# Shaping a minibinder against a Hibiscus syriacus peptidylprolyl isomerase

The starting design was a 69-residue, three-helix minibinder set against a peptidylprolyl isomerase from Hibiscus syriacus. Nothing here was made or assayed, so all structures and binding effects are predictions.

Target sequence: MDEEEEEDGLPTASKTEHQEEEIGDKGLKKKLIKEGEGSETPKDGDEVEVHYTGTLLDGTKFDSSRDTGTPFKFKLGRGLVIQGWDDGVETMKKGENALFTIPPELAYGESGFSPSIPPDATLQFDIELLSWTAGRSESAPVCCTIL

Starting binder: SRAYRRLQKKLRKFPAPMSRKIKEEARRLFRRYEREARRLLASGELSEEERERLREQMEFHREQVRQLQ

Here is the predicted structure of the unmutated complex.
Amino acid sequence: MDEEEEEDGLPTASKTEHQEEEIGDKGLKKKLIKEGEGSETPKDGDEVEVHYTGTLLDGTKFDSSRDTGTPFKFKLGRGLVIQGWDDGVETMKKGENALFTIPPELAYGESGFSPSIPPDATLQFDIELLSWTAGRSESAPVCCTIL
Amino acid sequence: SRAYRRLQKKLRKFPAPMSRKIKEEARRLFRRYEREARRLLASGELSEEERERLREQMEFHREQVRQLQ
Repeated sequence: MDEEEEEDGLPTASKTEHQEEEIGDKGLKKKLIKEGEGSETPKDGDEVEVHYTGTLLDGTKFDSSRDTGTPFKFKLGRGLVIQGWDDGVETMKKGENALFTIPPELAYGESGFSPSIPPDATLQFDIELLSWTAGRSESAPVCCTIL
Repeated sequence: SRAYRRLQKKLRKFPAPMSRKIKEEARRLFRRYEREARRLLASGELSEEERERLREQMEFHREQVRQLQ
């Protein structure tokens, strides 16, 4: 019963897209691709581990961790990656896969990054949050949350 | 400080993760930012928090540049 109704009539067969939502007020968009587990998300300072594929709006792939099979790790909320990544990944649950559309203001701006990222490029990143480990400095100053 | 805020804007846009396709450009840019960072760290203008933040950023990006050879 549930399988037939869910699979045939609506989301999987109808080309209905997942809801796209705006995160924050600077134009970052998130579209859920695959739900994650539980209700927890990583916190500032946690070391997150992701797979990602980055594309330009025309579909040109410029980078992917999936090509090598090696996940990418970074401390969340520390300004180590473009702002759109810090803002986006903090909303993700373990095992979640989402497509982020990141305006240039939250990415590489007017400069871009030659040769792969043109000036004023809006980027898309298909990100899968694999896991994280607590490495955060909760007793640290609130500098990471002030941004 | 104004120079610190400018460097922070640049570092926030420094590529991470970093693909092999942009590796040579990233390496050149990192050397420039590293020189700017060294000047700021030597200047005495930064608070201890700013110094720690800048060192963390430089270490992270230095390792990214090394891993891509």

The loop after the binder's first helix laid Pro15 against target Tyr108 and Phe113, and Pro17 against target Tyr52, Phe72 and Trp85. Helix 2 also leaned on target Phe113, while helix 3 covered target Phe72, Phe74 and Leu80. Each variant was built on the current lead, the best design so far, and its replacements were kept only if it became the new lead.

## 1. K13Q

Binder Lys13, in helix 1, rested against target Tyr108. With glutamine there, the variant ranked better and became the current lead. Gln13 kept that contact and added a hydrogen bond to the backbone of target Ala107, which probably explains the gain.

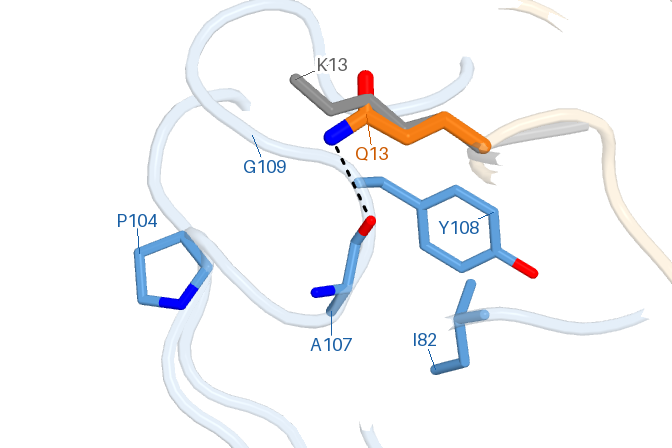
K13Q beside target Ala107 and Tyr108, with the old side chain gray, the new one orange and target residues blue. Throughout, dashed lines are the polar contacts of just the one model drawn; the text counts only contacts that most of the models share.

## 2. P15F

The binder's loop residue Pro15 touched target Tyr108 and Phe113. Phenylalanine was predicted to diminish binding. The binder shifted, and Phe15 met target Tyr52, Phe72 and Trp85, while binder Pro17 lost Trp85. The larger ring seemingly competed for Pro17's site.

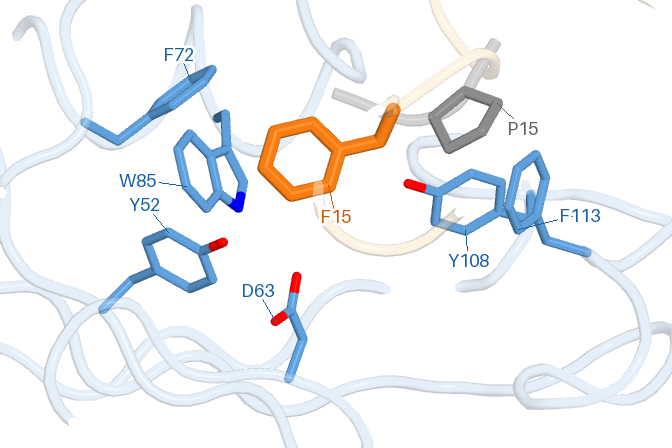
P15F among target Tyr52, Phe72, Trp85, Tyr108 and Phe113.

## 3. S19Y

Ser19, also in the binder's loop, lay against target Asp63. Predicted binding was far weaker with tyrosine. Tyr19 found no stable partner, and binder Pro17 lost target Phe72, suggesting that the added bulk unsettled the loop.

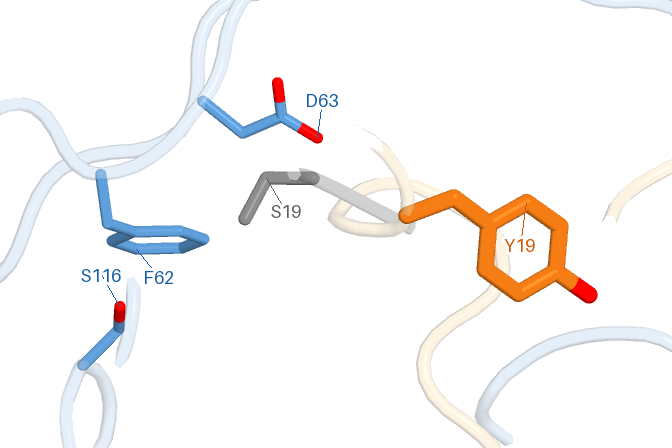
S19Y near target Phe62, Asp63 and Ser116.

## 4. F14A+E48Y

The binder's loop residue Phe14 only grazed target Tyr108, and Glu48 in helix 3 had no lasting target contact. The variant ranked far worse. Neither new residue gained a partner, and binder Gln13 lost its hydrogen bond to target Ala107. The ring may have braced the loop, but this pair could not separate the two effects.

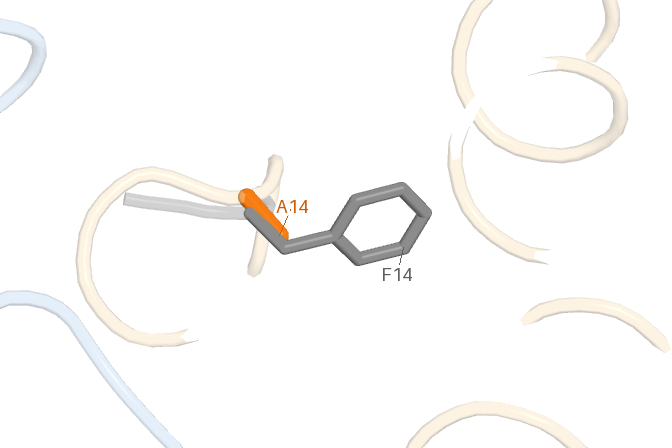
F14A, with no target residue close enough to draw.

## 5. Q57N+F60L

In binder helix 3, Gln57 touched target Leu80, and Phe60 covered target Phe72, Phe74 and Leu80. By the model, this variant was far less likely to bind. It could not be placed reliably on the target. Shortening both side chains may have left the hydrophobic patch poorly covered.

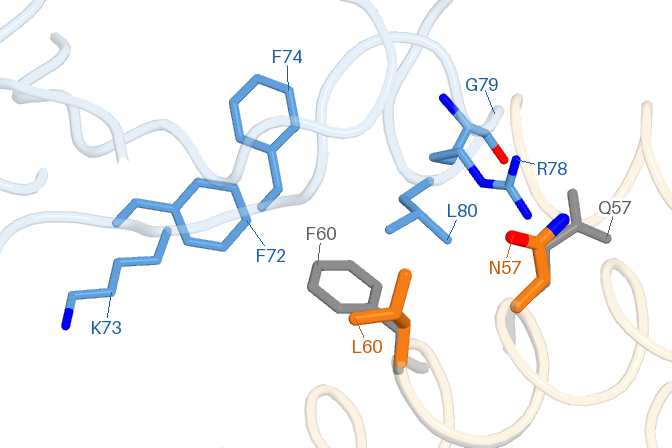
Q57N+F60L laid onto the earlier design's pose, near target Phe72, Phe74 and Leu80.

## 6. I22Q+V65I

Binder Ile22, in helix 2, contacted target Phe113 and Pro115, while Val65 in helix 3 had no regular target partner. The pair was predicted to boost binding, and both replacements entered the current lead. Gln22 kept only Phe113, Ile65 stayed out of the interface, and binder Ala16 gained target Val81. The loop may have settled better, though neither replacement can be credited alone.

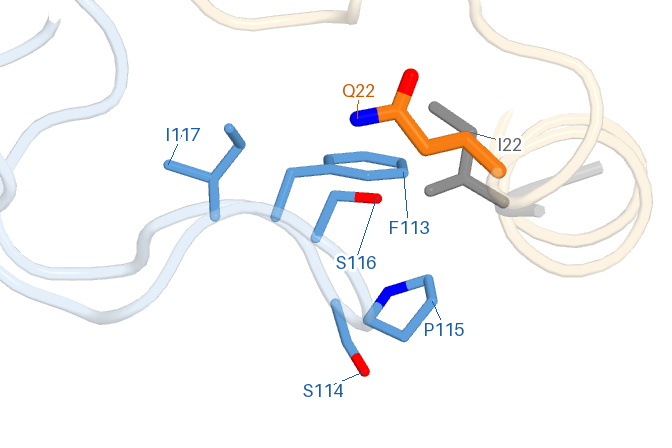
I22Q beside target Phe113, Pro115 and Ser116.

## 7. Q13N+P17A

Binder Gln13 bonded to target Ala107 and touched Tyr108, while binder Pro17 nestled among target Tyr52, Phe72 and Trp85. Replacing both made predicted binding much weaker. Asn13 lost the hydrogen bond, Ala17 lost Trp85, and helix 2 loosened on target Phe113. Both side chains were plausibly too short, although their shares of the loss are unknown.

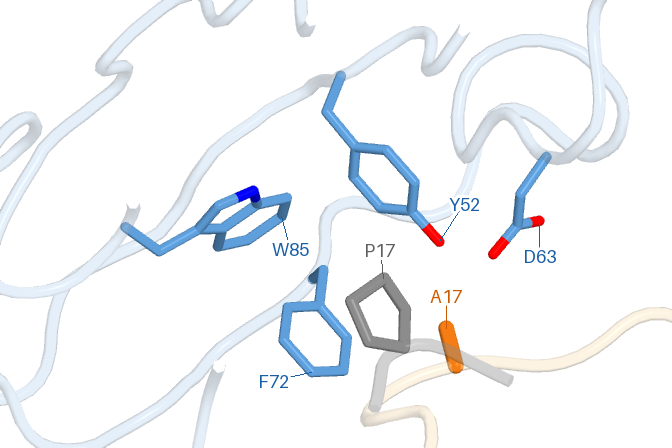
P17A among target Tyr52, Phe72 and Trp85.

## 8. F14I+E56Q

Binder Phe14 brushed target Tyr108 and Phe113, and Glu56 in helix 3 formed salt bridges with target Lys75 and Arg78. This variant ranked worse. Ile14 had no persistent contact, and neutral Gln56 merely skimmed the two basic residues. Losing the charge pairing is a likely cause, but removing the ring could also have contributed.

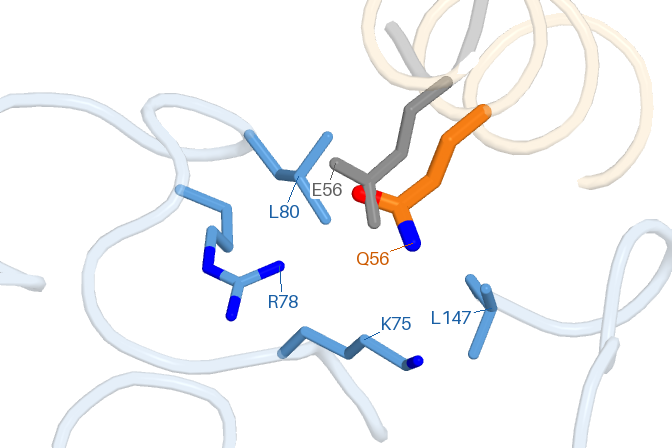
E56Q near target Lys75 and Arg78.

## 9. K23Y

Lys23, in binder helix 2, made no sustained contact with the target. Tyrosine gave stronger predicted binding and was carried forward. Tyr23 did not engage the target either, but neighbouring Gln22 gained a hydrogen bond to target Ser116. The effect was presumably indirect, and the contacts do not show how it arose.

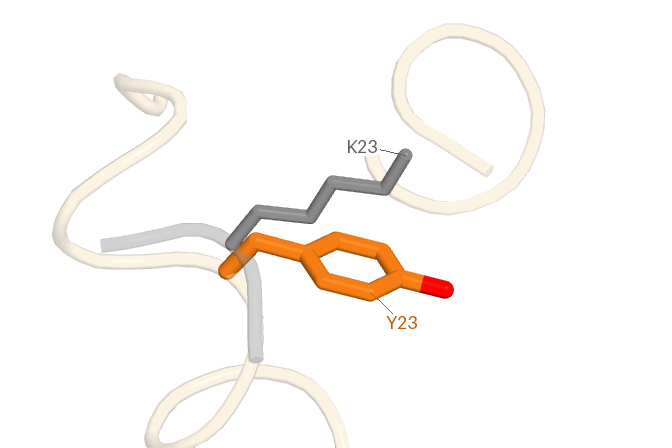
K23Y, with no target residue near enough to show.

## 10. A26F

Binder Ala26, in helix 2, sat against target Phe113. The phenylalanine variant ranked far worse. Phe26 still touched Phe113, as binder Phe14 now did, but binder Gln22 lost its bond to target Ser116. A small side chain probably lets this helix lie closer to the target.

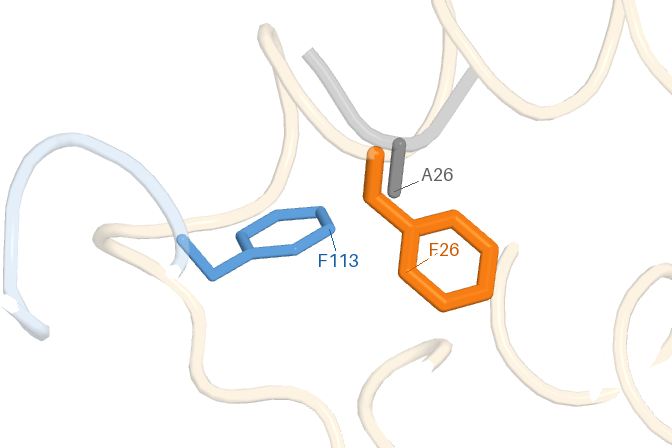
A26F beside target Phe113.

## 11. R53F

Arg53, in binder helix 3, lay against target Arg78 despite their like charges. Phenylalanine was predicted to diminish binding sharply. Phe53 still touched Arg78, but hydrogen bonds from binder Arg12 to target Gln83 and from binder Gln57 to target Gly79 disappeared. Those losses may have outweighed both the relief from repulsion and the new contacts elsewhere.

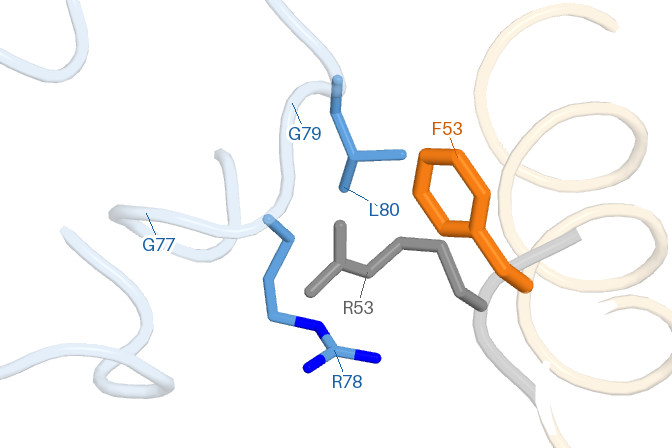
R53F near target Arg78, Gly79 and Leu80.

## 12. L29F

Binder Leu29, in helix 2, was another partner of target Phe113. The model judged the variant less likely to bind. Phe29 kept that contact, but binder Ala16 lost target Val81 and binder Gln22 lost target Ser116. Extra bulk around Phe113 again appeared to disturb the fit elsewhere.

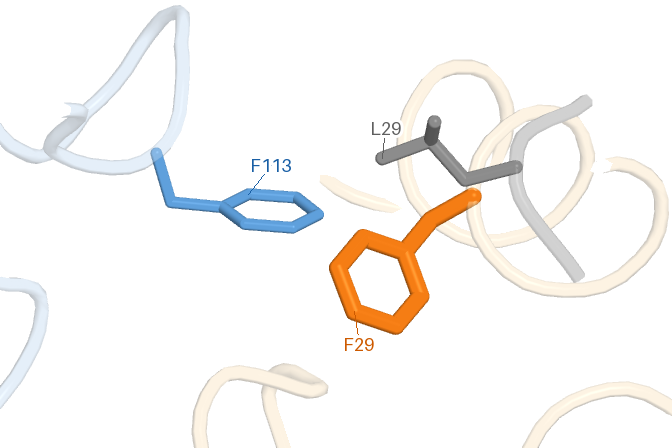
L29F beside target Phe113.

## 13. F60G

Binder Phe60 spanned target Phe72, Phe74 and Leu80. With glycine, predicted binding was far weaker, and no dependable binding arrangement emerged. The ring probably anchors helix 3 on this hydrophobic patch, although glycine could also destabilize the helix itself.

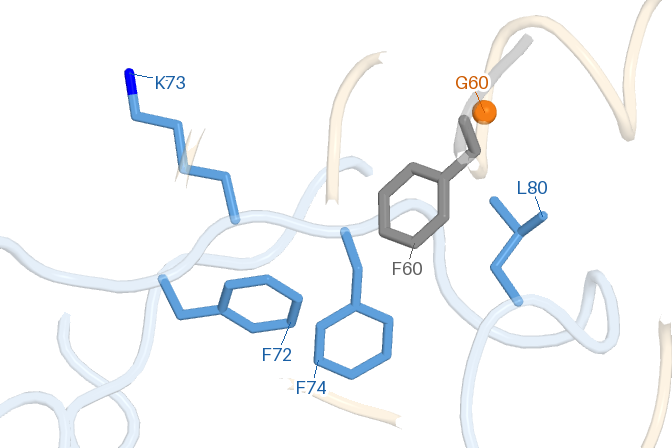
F60G near target Phe72, Phe74 and Leu80.

## 14. R12D

Arg12, in binder helix 1, lay along target Gln83 and hydrogen-bonded to it. The aspartate variant ranked much worse. Asp12 held no target contact, probably because its short, acidic side chain lacks arginine's reach and hydrogen-bond donors.

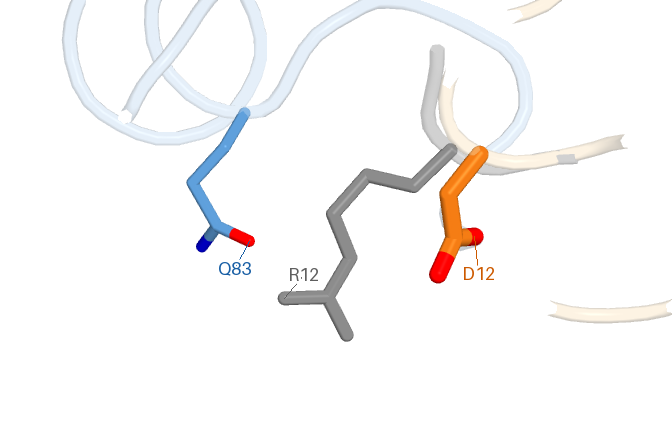
R12D near target Gln83.

## 15. F14M

Binder Phe14 made only glancing contact with target Tyr108. Methionine left the design far less likely to bind, by the model. Met14 grazed Tyr108 too, so the contacts do not explain the result. A role for the ring in shaping the binder's loop would fit the alanine and isoleucine variants as well.

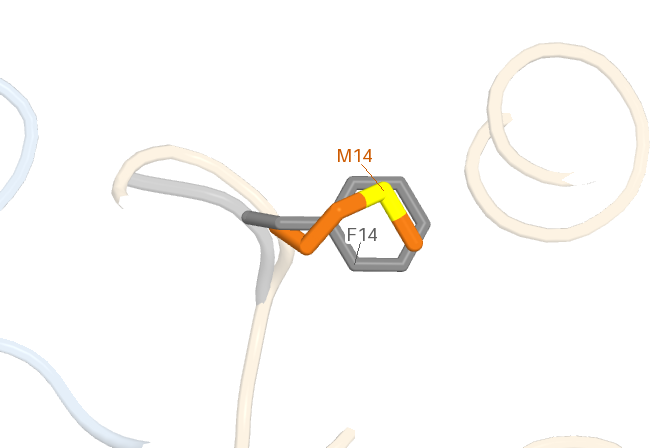
F14M, with no target residue within drawing distance.

## 16. K21S+Q22V

In binder helix 2, Lys21 skimmed target Pro115, while Gln22 touched target Phe113 and bonded to Ser116. Together the replacements weakened predicted binding. Val22 kept Phe113, and Ser21 took over the hydrogen bond to Ser116. The relocated bond apparently did not compensate, though either replacement could have been responsible.

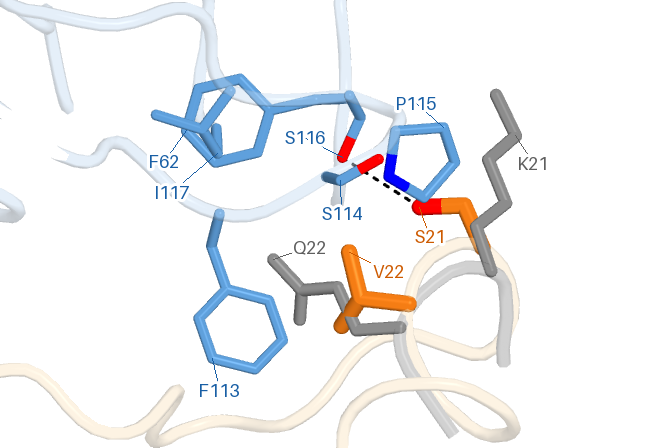
K21S+Q22V near target Phe113, Pro115 and Ser116.

## 17. Q57N

Binder Gln57 hydrogen-bonded to the backbone of target Gly79 and touched Leu80. The asparagine variant ranked worse. Both contacts survived, but binder Ala16 lost target Val81 and binder Gln22 lost target Ser116, perhaps because the binder adjusted to the shorter reach. The larger drop with Q57N+F60L, on an earlier lead, suggests that leucine carried its own cost.

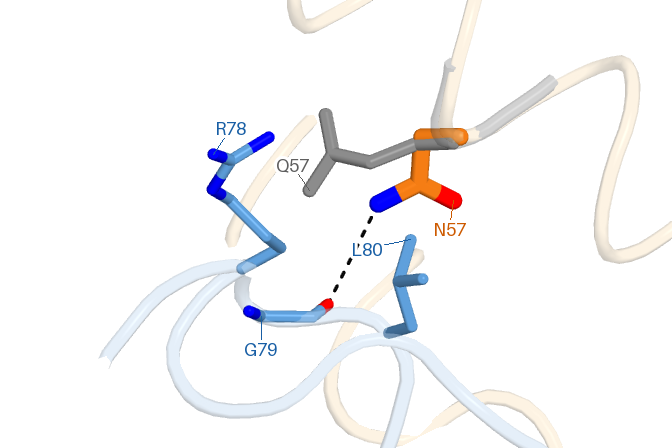
Q57N beside target Gly79 and Leu80.

## 18. S19R

Binder Ser19 rested on target Asp63. Arginine was predicted to diminish binding. Arg19 touched target Asp63 and Phe62 and bonded to the Phe62 backbone, yet the binder's links to target Val81 and Ser116 were lost. As with tyrosine, a large residue seemed to fit poorly, even with a complementary charge.

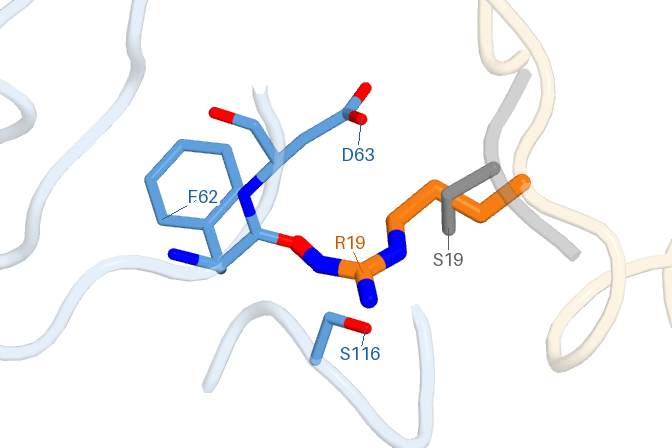
S19R near target Phe62, Asp63 and Ser116.

## 19. R12V+P17Q

Binder Arg12 bonded to target Gln83, and binder Pro17 sat among target Tyr52, Phe72 and Trp85. The variant ranked far worse. The binder moved, bringing Val12 onto target Val81, Ile82 and Tyr108, while Gln17 left the aromatic cluster. A polar side chain probably suits that cluster poorly, but Arg12's hydrogen bond was lost at the same time.

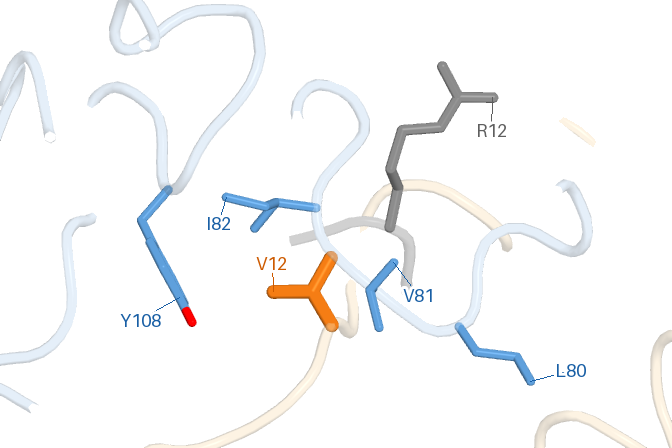
R12V, with the old binder laid onto the new pose, near target Val81, Ile82 and Tyr108.

## The resulting design and what the target wants

The best design was variant 9, carrying K13Q+I22Q+K23Y+V65I. It ranked far better than the start, and its interface was predicted with confidence.

Final binder: SRAYRRLQKKLRQFPAPMSRKQYEEARRLFRRYEREARRLLASGELSEEERERLREQMEFHREQIRQLQ

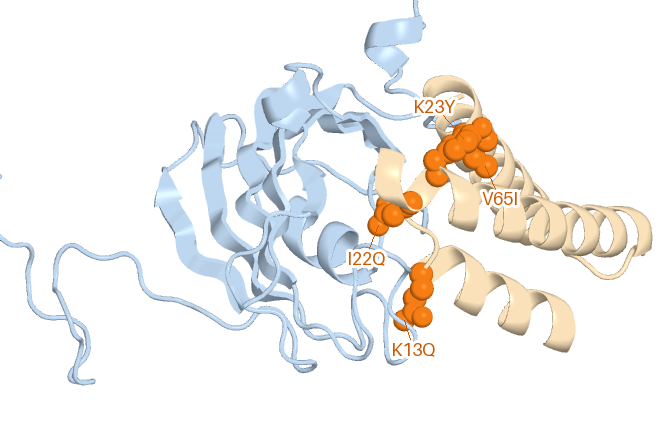
The whole final complex, with the target pale blue, the binder pale orange and side chains that differ from the start as orange spheres.

The predictions favor a binder that covers the target's aromatic surfaces with closely fitted nonpolar side chains. Binder Pro17 belongs against target Tyr52, Phe72 and Trp85, binder Pro15 against target Tyr108 and Phe113, and binder Phe60 over target Phe72, Phe74 and Leu80. Around target Phe113, alanine at binder position 26 and leucine at 29 are preferred to aromatic rings.

At the edges, they favor polar side chains long enough to reach their partners: binder Arg12 for target Gln83, glutamines at binder positions 13, 22 and 57 for target Ala107, Ser116 and Gly79, and probably an acid at binder position 56 for target Lys75 and Arg78. Binder Phe14, Tyr23 and Arg53 are also favored, although their own contacts would not suggest it. The predictions argue against adding bulk at binder positions 15, 19, 26 or 29, shortening the hydrogen-bonding side chains, or removing the rings at 14 and 60.